# Mutating a nanobody against a CheY-like receiver domain

The target was a CheY-like response regulator receiver domain from Alphaproteobacteria: MLSGSCVLVVEDDPLIAMVICDNVESVGGTVAGPFSTVGEALTFLTQAKIDAAIVDANLRDRDVTPLALFLMETAIPFIVYSAAGLPPELHAQHPDLPLVMKPGKPLERLFALLRNGATDAL

The starting nanobody had 118 residues: ELQLVESGGGLVQAGGSLTVSCAASGRPVSEFILGWSRQAPGKERELVAVIMKRGTLFYADTVKGRFTISRDNAKNTLYLQMNSLKPEDTAMYYCAAVIREWEMITYWGQGTQVTVSG

The predicted pose of the binder on its target:
């Protein structure tokens, strides 16, 4: 259940971003973004709180690695949504990161991750 | 409790260099994701650079190749070396430290002014 949850969306393709944002809103979530760069996302994260994220592996300014590390170091659950898989540095260190290949359904995977995480935390 | 104090700001000519520092006390900087942000009058605060706990770096496009973030864990201090300064870099520079405990907490310093003339 995403009702009341704030989901960060970082995606440089505007049609894909719009679809993801519409899907988040359709299940009662709110969208932070969408952002098309790692820099925009990190700026937002230093100033605001989010509950979860859906992030592209390659963005307009660079690959997702610093953003993914920020999310991990701050314990924010996220899905990498990618056409080509995880960036090599990220894959080498964290091969088990939740990944959905385009054109898959990243919100459904994120929802499953949040349900399992909440249950495990209890 | 973490306290952050910036220093080293000042007036510098375009094309010049300046290093700003952020002295931390109360907790080791190694516990935090660290960064520099800046705010020009009438603009929103902009993230400039980040150093993750494991040392991974991020720079805003506007400063890539000109600015270098670094930390010295022994001195409990964060640095921003700024080279090839432009009038557009004029801003109040703030250091930040981010940690997740029960929730995500961001600590900010009070800022140090950098003014680039020319």
């Amino acid at each position: 259940m995403l009702s009341g949850s704030c989901v960060l969306v970082v995606e440089d393709d505007p049609l894909i971003a719009m679809v993801i944002c519409d899907n988040v809103e359709s299940v009662g979530g709110t969208v932070a973004g969408p952002f098309s760069t790692v820099g925009e996302a990190l700026t937002f994260l230093t100033q605001a709180k989010i509950d979860a994220a859906i992030v592209d592996a390659n963005l307009r300014d660079r690959d997702v690695t610093p953003l993914a590390l920020f999310l991990m170091e701050t314990a924010i659950p996220f899905i990498v949504y990618s056409a080509a898989g995880l960036p090599p540095e990220l894959h080498a260190q964290h091969p088990d990161l939740p990944l959905v290949m385009k054109p898959g359904k990243p919100l459904e995977r994120l929802f499953a991750l949040l349900r399992n995480g909440a249950t495990d935390a209890l | 409790e973490l306290q952050l104090v910036e220093s080293g700001g000042g007036l510098v000519q375009a094309g010049g260099s300046l290093t700003v520092s952020c002295a931390a006390s109360g907790r080791p900087v190694s516990e935090f994701i660290l960064g520099w942000s800046r705010q020009a009058p009438g603009k929103e605060r902009e993230l400039v650079a980040v150093i993750m706990k494991r040392g991974t770096l991020f720079y805003a496009d506007t400063v890539k190749g000109r600015f270098t973030i670094s930390r010295d864990n022994a001195k409990n201090t964060l640095y921003l070396q700024m080279n090839s300064l432009k009038p557009e870099d004029t801003a109040m520079y703030y250091c930040a430290a981010v940690i997740r405990e029960w929730e995500m907490i961001t600590y900010w310093g009070q800022g140090t002014q950098v003014t680039v003339s020319g």

The site was mostly helical, spanning target V38 to T46 and P66 to T74, plus nearby loop residues such as K49 and R62. All structures and binding effects here were computed rather than measured, so they may be mistaken. Each design was made from, and compared with, the best so far, called the working design.

## R100I

In the nanobody's CDR3, R100 lay against target T74 and hydrogen-bonded to its backbone. The predicted affinity of R100I came out behind the starting design's. The variant had no reliable pose, but isoleucine's side chain cannot make that hydrogen bond, a likely cost.

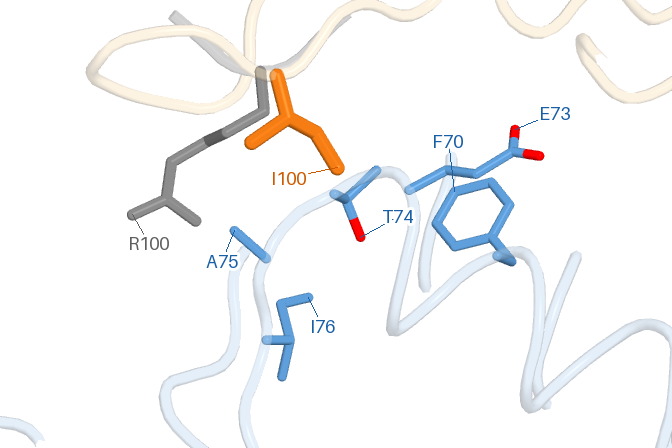
R100I overlaid on the earlier pose, with the old side chain gray, the new one orange and target F70 and E73 to I76 blue. These views use one predicted model apiece and draw its polar contacts as dashes; the discussion ignores those that don't recur across predictions.

## R54F/T56P

In CDR2, R54 grazed target E73, Q93 and H94, while T56 rested on target L69. The pair's expected effect on affinity was detrimental. No dependable structure emerged. Proline may have distorted the loop, though either mutation could have been responsible.

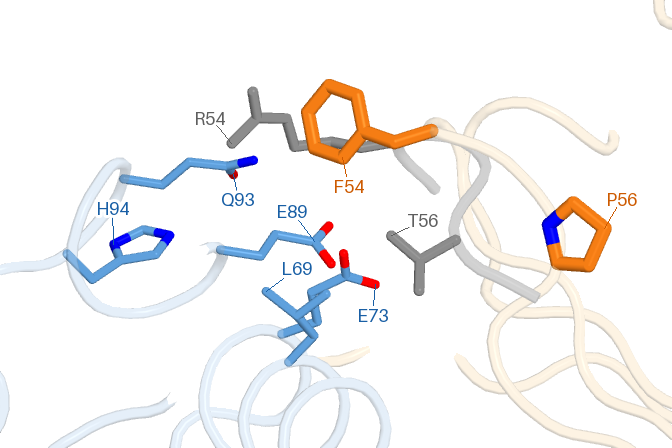
R54F/T56P overlaid on the earlier pose, near target L69, E73, Q93 and H94.

## M52R/F58Y

CDR2's M52 sat on target P66 and F70, and F58 covered target V38, G39, L42, R62 and P66. Against the working design, modelled binding was inferior. The new contacts were uncertain. A charge on the nonpolar P66/F70 patch seemed a plausible cause, but the tyrosine could not be excluded.

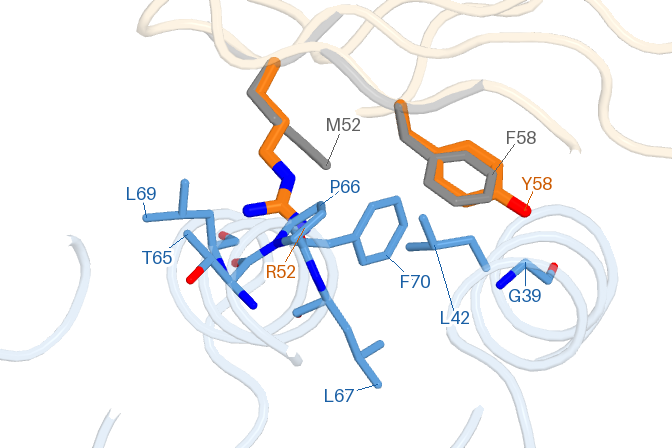
M52R/F58Y overlaid on the earlier pose, near target L42, P66, L69 and F70.

## I33R/R100T

CDR1's I33 contacted target F70 and E73, and R100 held the backbone of target T74. In the prediction, this pair seemed to hurt binding. It could not be placed reliably, and losing either the nonpolar contact or the hydrogen bond might have mattered.

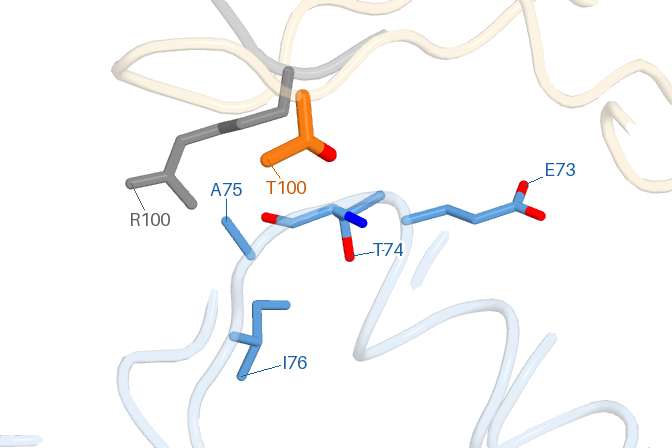
R100T overlaid on the earlier pose, beside target E73 to I76.

## F58I

This mutation removed the ring lying across target V38, G39, L42, R62 and P66. Predicted binding trailed that of the working design. The pose was unresolved, but a smaller, branched side chain may have covered this broad patch poorly.

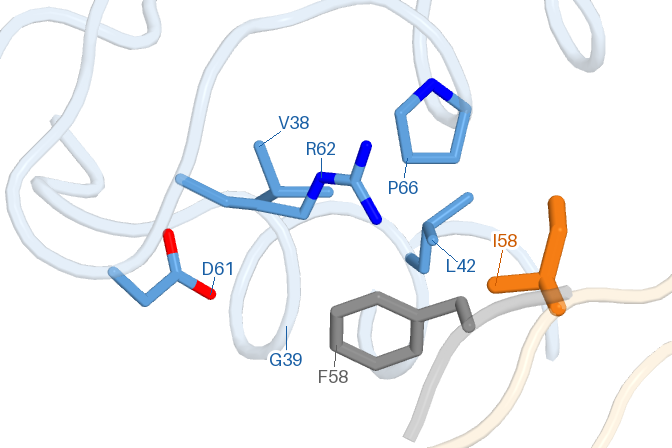
F58I with target V38, G39, L42, R62 and P66.

## K53R

CDR2's K53 leaned on target E73 and bonded to it through its own backbone. The computed affinity of K53R came out behind. Arginine kept the charge, and without a trustworthy pose the loss went unexplained.

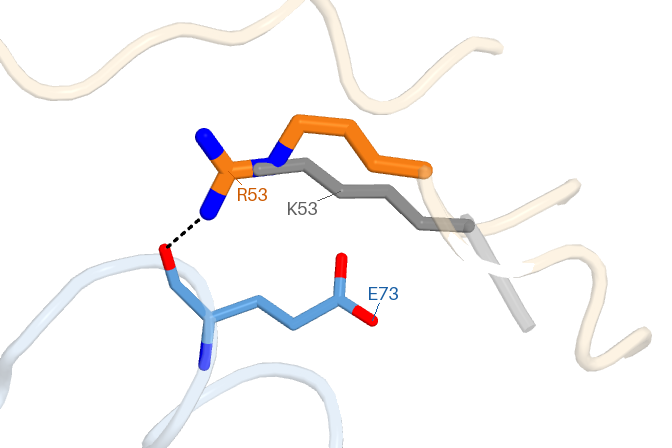
K53R beside target E73.

## T56A

The nanobody's T56 rested against target L69. The predicted effect of alanine on affinity was beneficial, and T56A became the working design. A56 only brushed L69, but the nanobody's R54 gained a backbone hydrogen bond to target E73. Removing the branched threonine perhaps let the loop settle.

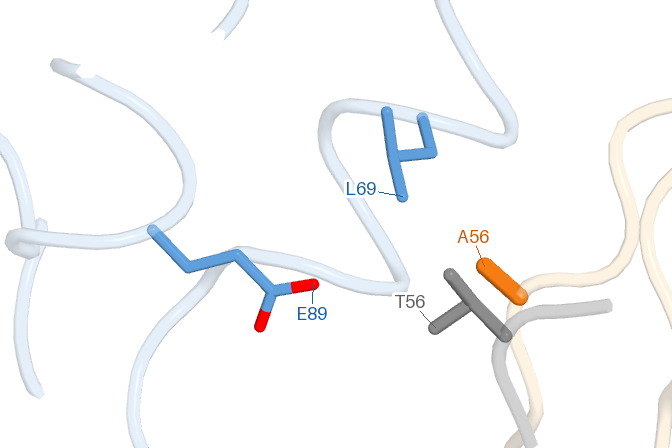
T56A with target L69 and E89.

## V98I

CDR3's V98 scarcely reached target T46, F70 and T74. Modelled binding by V98I was far superior to the working design's, and the mutation was kept. I98 pressed against target F70, suggesting that one extra carbon filled a gap beside the ring.

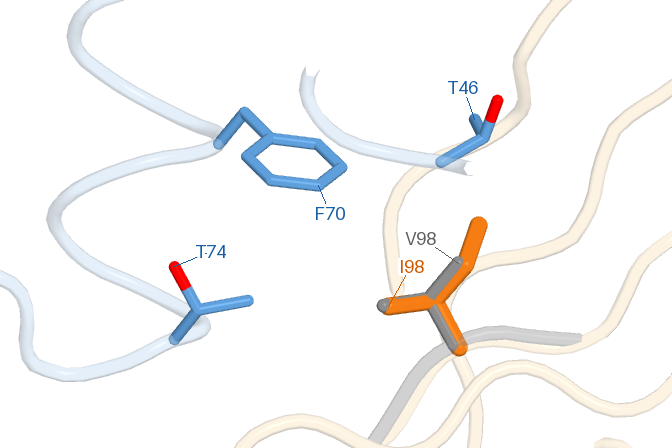
V98I with target T46, F70 and T74.

## F58D

The nanobody's F58 still covered target V38, G39, L42, R62 and P66. Aspartate seemed to hurt predicted binding badly. No reliable pose resulted. In this background, apparently nothing compensated for losing the ring's nonpolar surface.

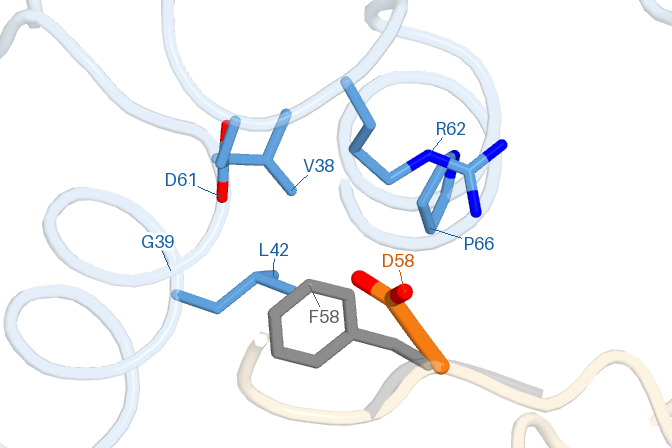
F58D overlaid on the earlier pose, near target V38, L42, D61, R62 and P66.

## R54K/A56Y

The backbone of R54 bonded to target E73, and A56 skimmed target L69. Computed binding surpassed that of the working design, so both mutations were carried forward. K54 retained the backbone bond. Y56 lay across target T65, P66, L69 and E89 and hydrogen-bonded to target R62 and E89. A ring tipped with a hydroxyl plausibly suited this nonpolar patch with charged edges, although neither mutation was tested alone here.

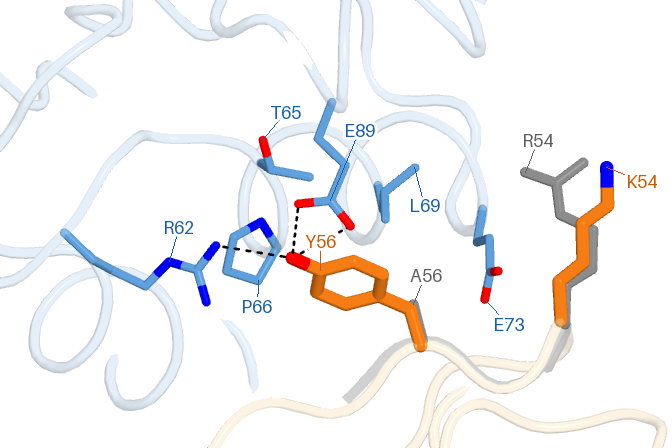
R54K/A56Y with target R62, T65, P66, L69, E73 and E89.

## M52H/Y56L

M52 now touched target P66, L69 and F70, while Y56 supplied its ring contacts and bonds to target R62 and E89. The variant's predicted affinity came out far behind. Its placement was uncertain. Leucine lacks the hydroxyl, and histidine is more polar and less flexible than methionine, so either could have contributed.

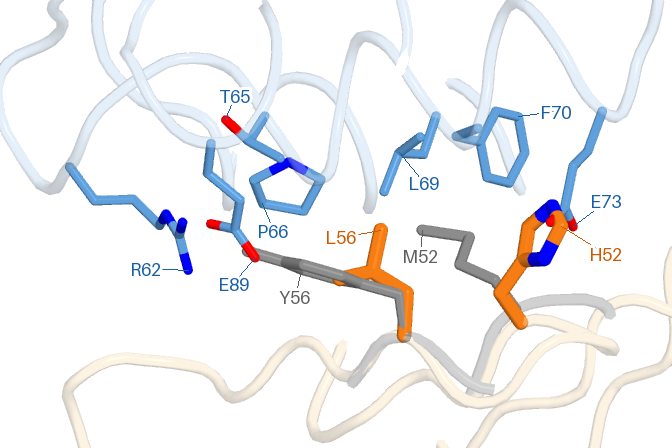
M52H/Y56L overlaid on the earlier pose, near target R62, P66, L69, F70 and E89.

## K53H

K53 lay against target E73 and made a backbone hydrogen bond to it. The expected effect of histidine on affinity was detrimental. H53 kept both contacts and added a hydrogen bond to E73. However, the nanobody's K54 lost its bond to E73, and its R100 lost one to the backbone of target A75. Those losses probably outweighed the local gain.

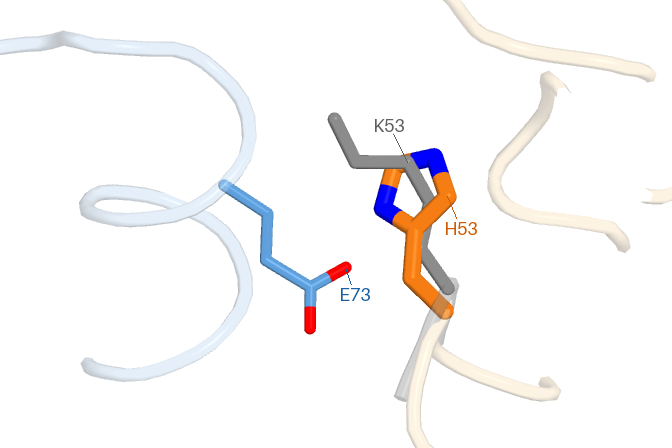
K53H beside target E73.

## I33Q/R100Y

I33 sat on target F70 and E73, and R100 bonded to the backbones of target T74 and A75. Modelled binding was far inferior to the working design's. There was no convincing pose to inspect, but the pair may have weakened both the packing on F70 and the backbone bonds.

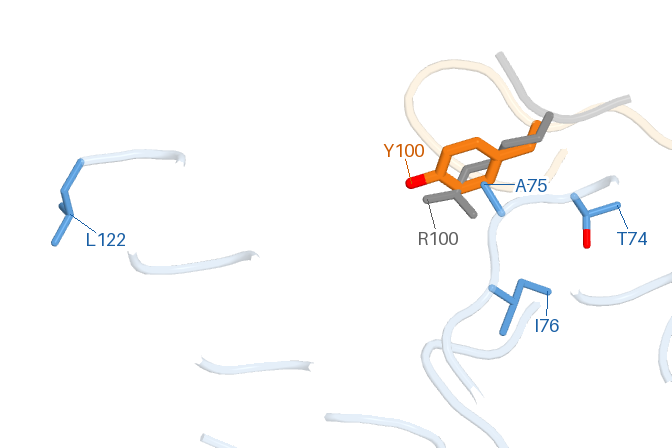
R100Y with target T74, A75, I76 and L122.

## F58W

This design enlarged the ring facing target V38, G39, L42, R62 and P66. The mutation seemed neutral for predicted binding and was not kept. W58 retained all those contacts except R62, so it probably did much the same job.

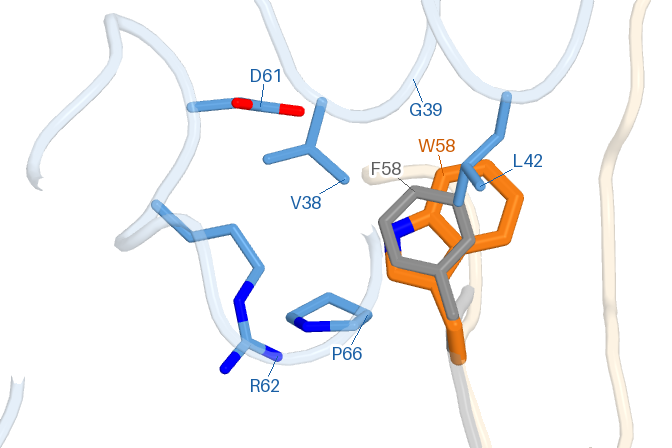
F58W with target V38, G39, L42, R62 and P66.

## F58D/W102R

F58 occupied that same patch, while CDR3's W102 had no stable target contact. Predicted binding surpassed that of the working design, and both mutations were adopted. D58 touched target R62 and P66 and formed a salt bridge with R62. R102 made no lasting contact, and the nanobody's Y56 lost its bond to R62 and its contacts with target E89.

F58D alone had fared much worse earlier. The nanobody's K54 and Y56, added since, may have made the salt bridge accessible, or W102R may have helped indirectly. The contacts did not settle which.

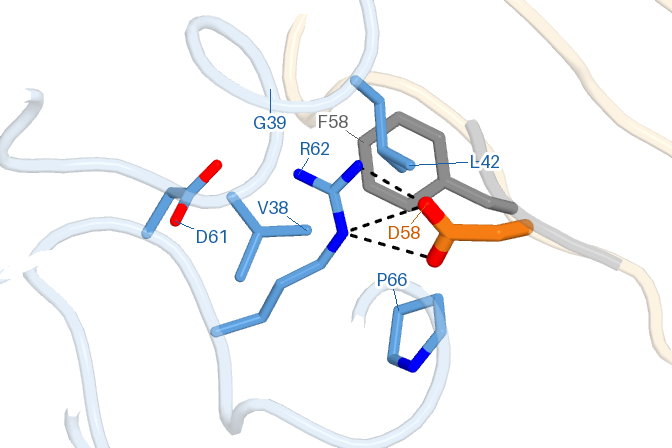
F58D with target V38, L42, D61, R62 and P66.

## I33T/T106S

I33 contacted target F70 and E73, and CDR3's T106 rested on target T46 and bonded to its backbone. Computed affinity came out far behind the working design's. T33 still touched F70 and gained a hydrogen bond to E73. S106 kept its bond but lost the packing, and the nanobody's K53 lost a bond to the backbone of E73. Trimming nonpolar surface at both positions likely cost more than the new bond returned.

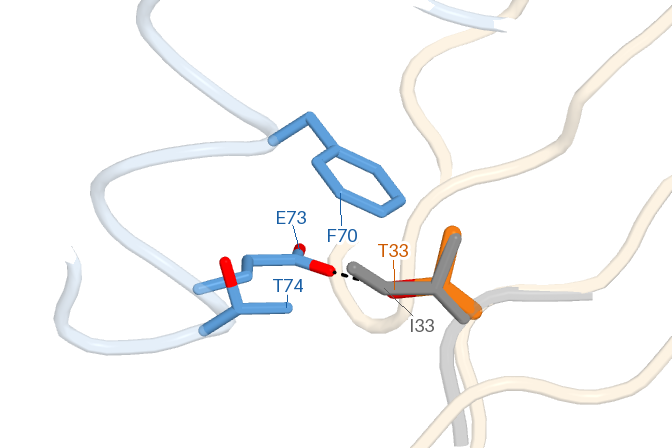
I33T with target F70, E73 and T74.

## K54R

K54 bonded to target E73 through its own backbone. No effect on affinity was expected from restoring arginine, and lysine stayed. R54 made the same bond, which presumably depended little on which basic side chain was present.

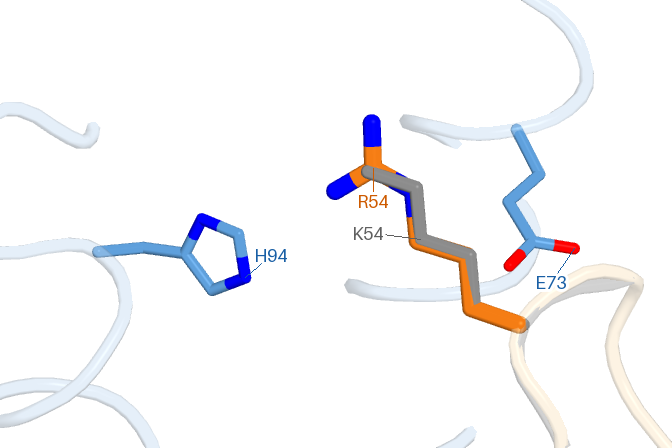
K54R with target E73 and H94.

## E103D/M104L

In CDR3, E103 formed a salt bridge with target K49, and M104 lay on target F70 and T74. Modelled binding was about indistinguishable from that of the working design, which was retained. D103 kept the bridge and nestled against K49, and L104 added target L45, but the nanobody's T106 lost its packing on target T46. The gains and loss may have cancelled.

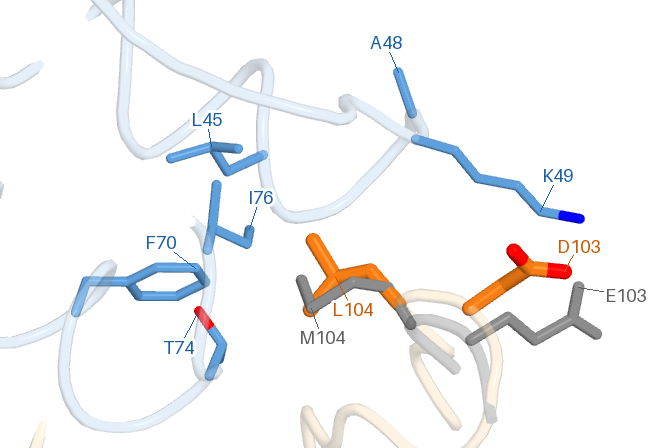
E103D/M104L with target L45, K49, F70 and T74.

## R54K/T56Y/F58D/V98I/W102R

The best design overall carried these five mutations and was predicted to bind far better than the start: ELQLVESGGGLVQAGGSLTVSCAASGRPVSEFILGWSRQAPGKERELVAVIMKKGYLDYADTVKGRFTISRDNAKNTLYLQMNSLKPEDTAMYYCAAIIREREMITYWGQGTQVTVSG

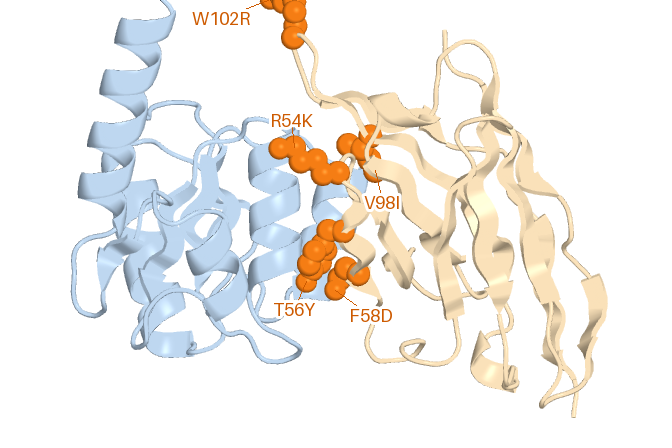
The final complex, with the target pale blue, the nanobody pale orange and the side chains changed from the start as orange spheres.

The predictions favored nonpolar coverage of target P66, L69 and F70, supplied by the nanobody's I33, M52, Y56, I98 and M104. Isoleucine at 98 gave the clearest single gain. Framework L47 and W108, with CDR3's T106, covered the other helix around target T46.

Around that core, they favored hydrogen bonds from the nanobody's K53 and K54 to target E73, arginine at 100 to reach the target's T74/A75 backbone, and an acid at 103 facing target K49. Nanobody position 54 accepted lysine or arginine. Position 58 depended on context: phenylalanine and tryptophan were comparable, while aspartate facing target R62 was favored only in the background carrying K54, Y56 and R102.

The changes to avoid, by these predictions, were arginine or histidine at 53 and isoleucine at 58 or 100. Designs with polar or charged replacements for I33 or M52 also consistently fell behind, though each carried a second mutation. An added hydrogen bond was not enough when other contacts gave way.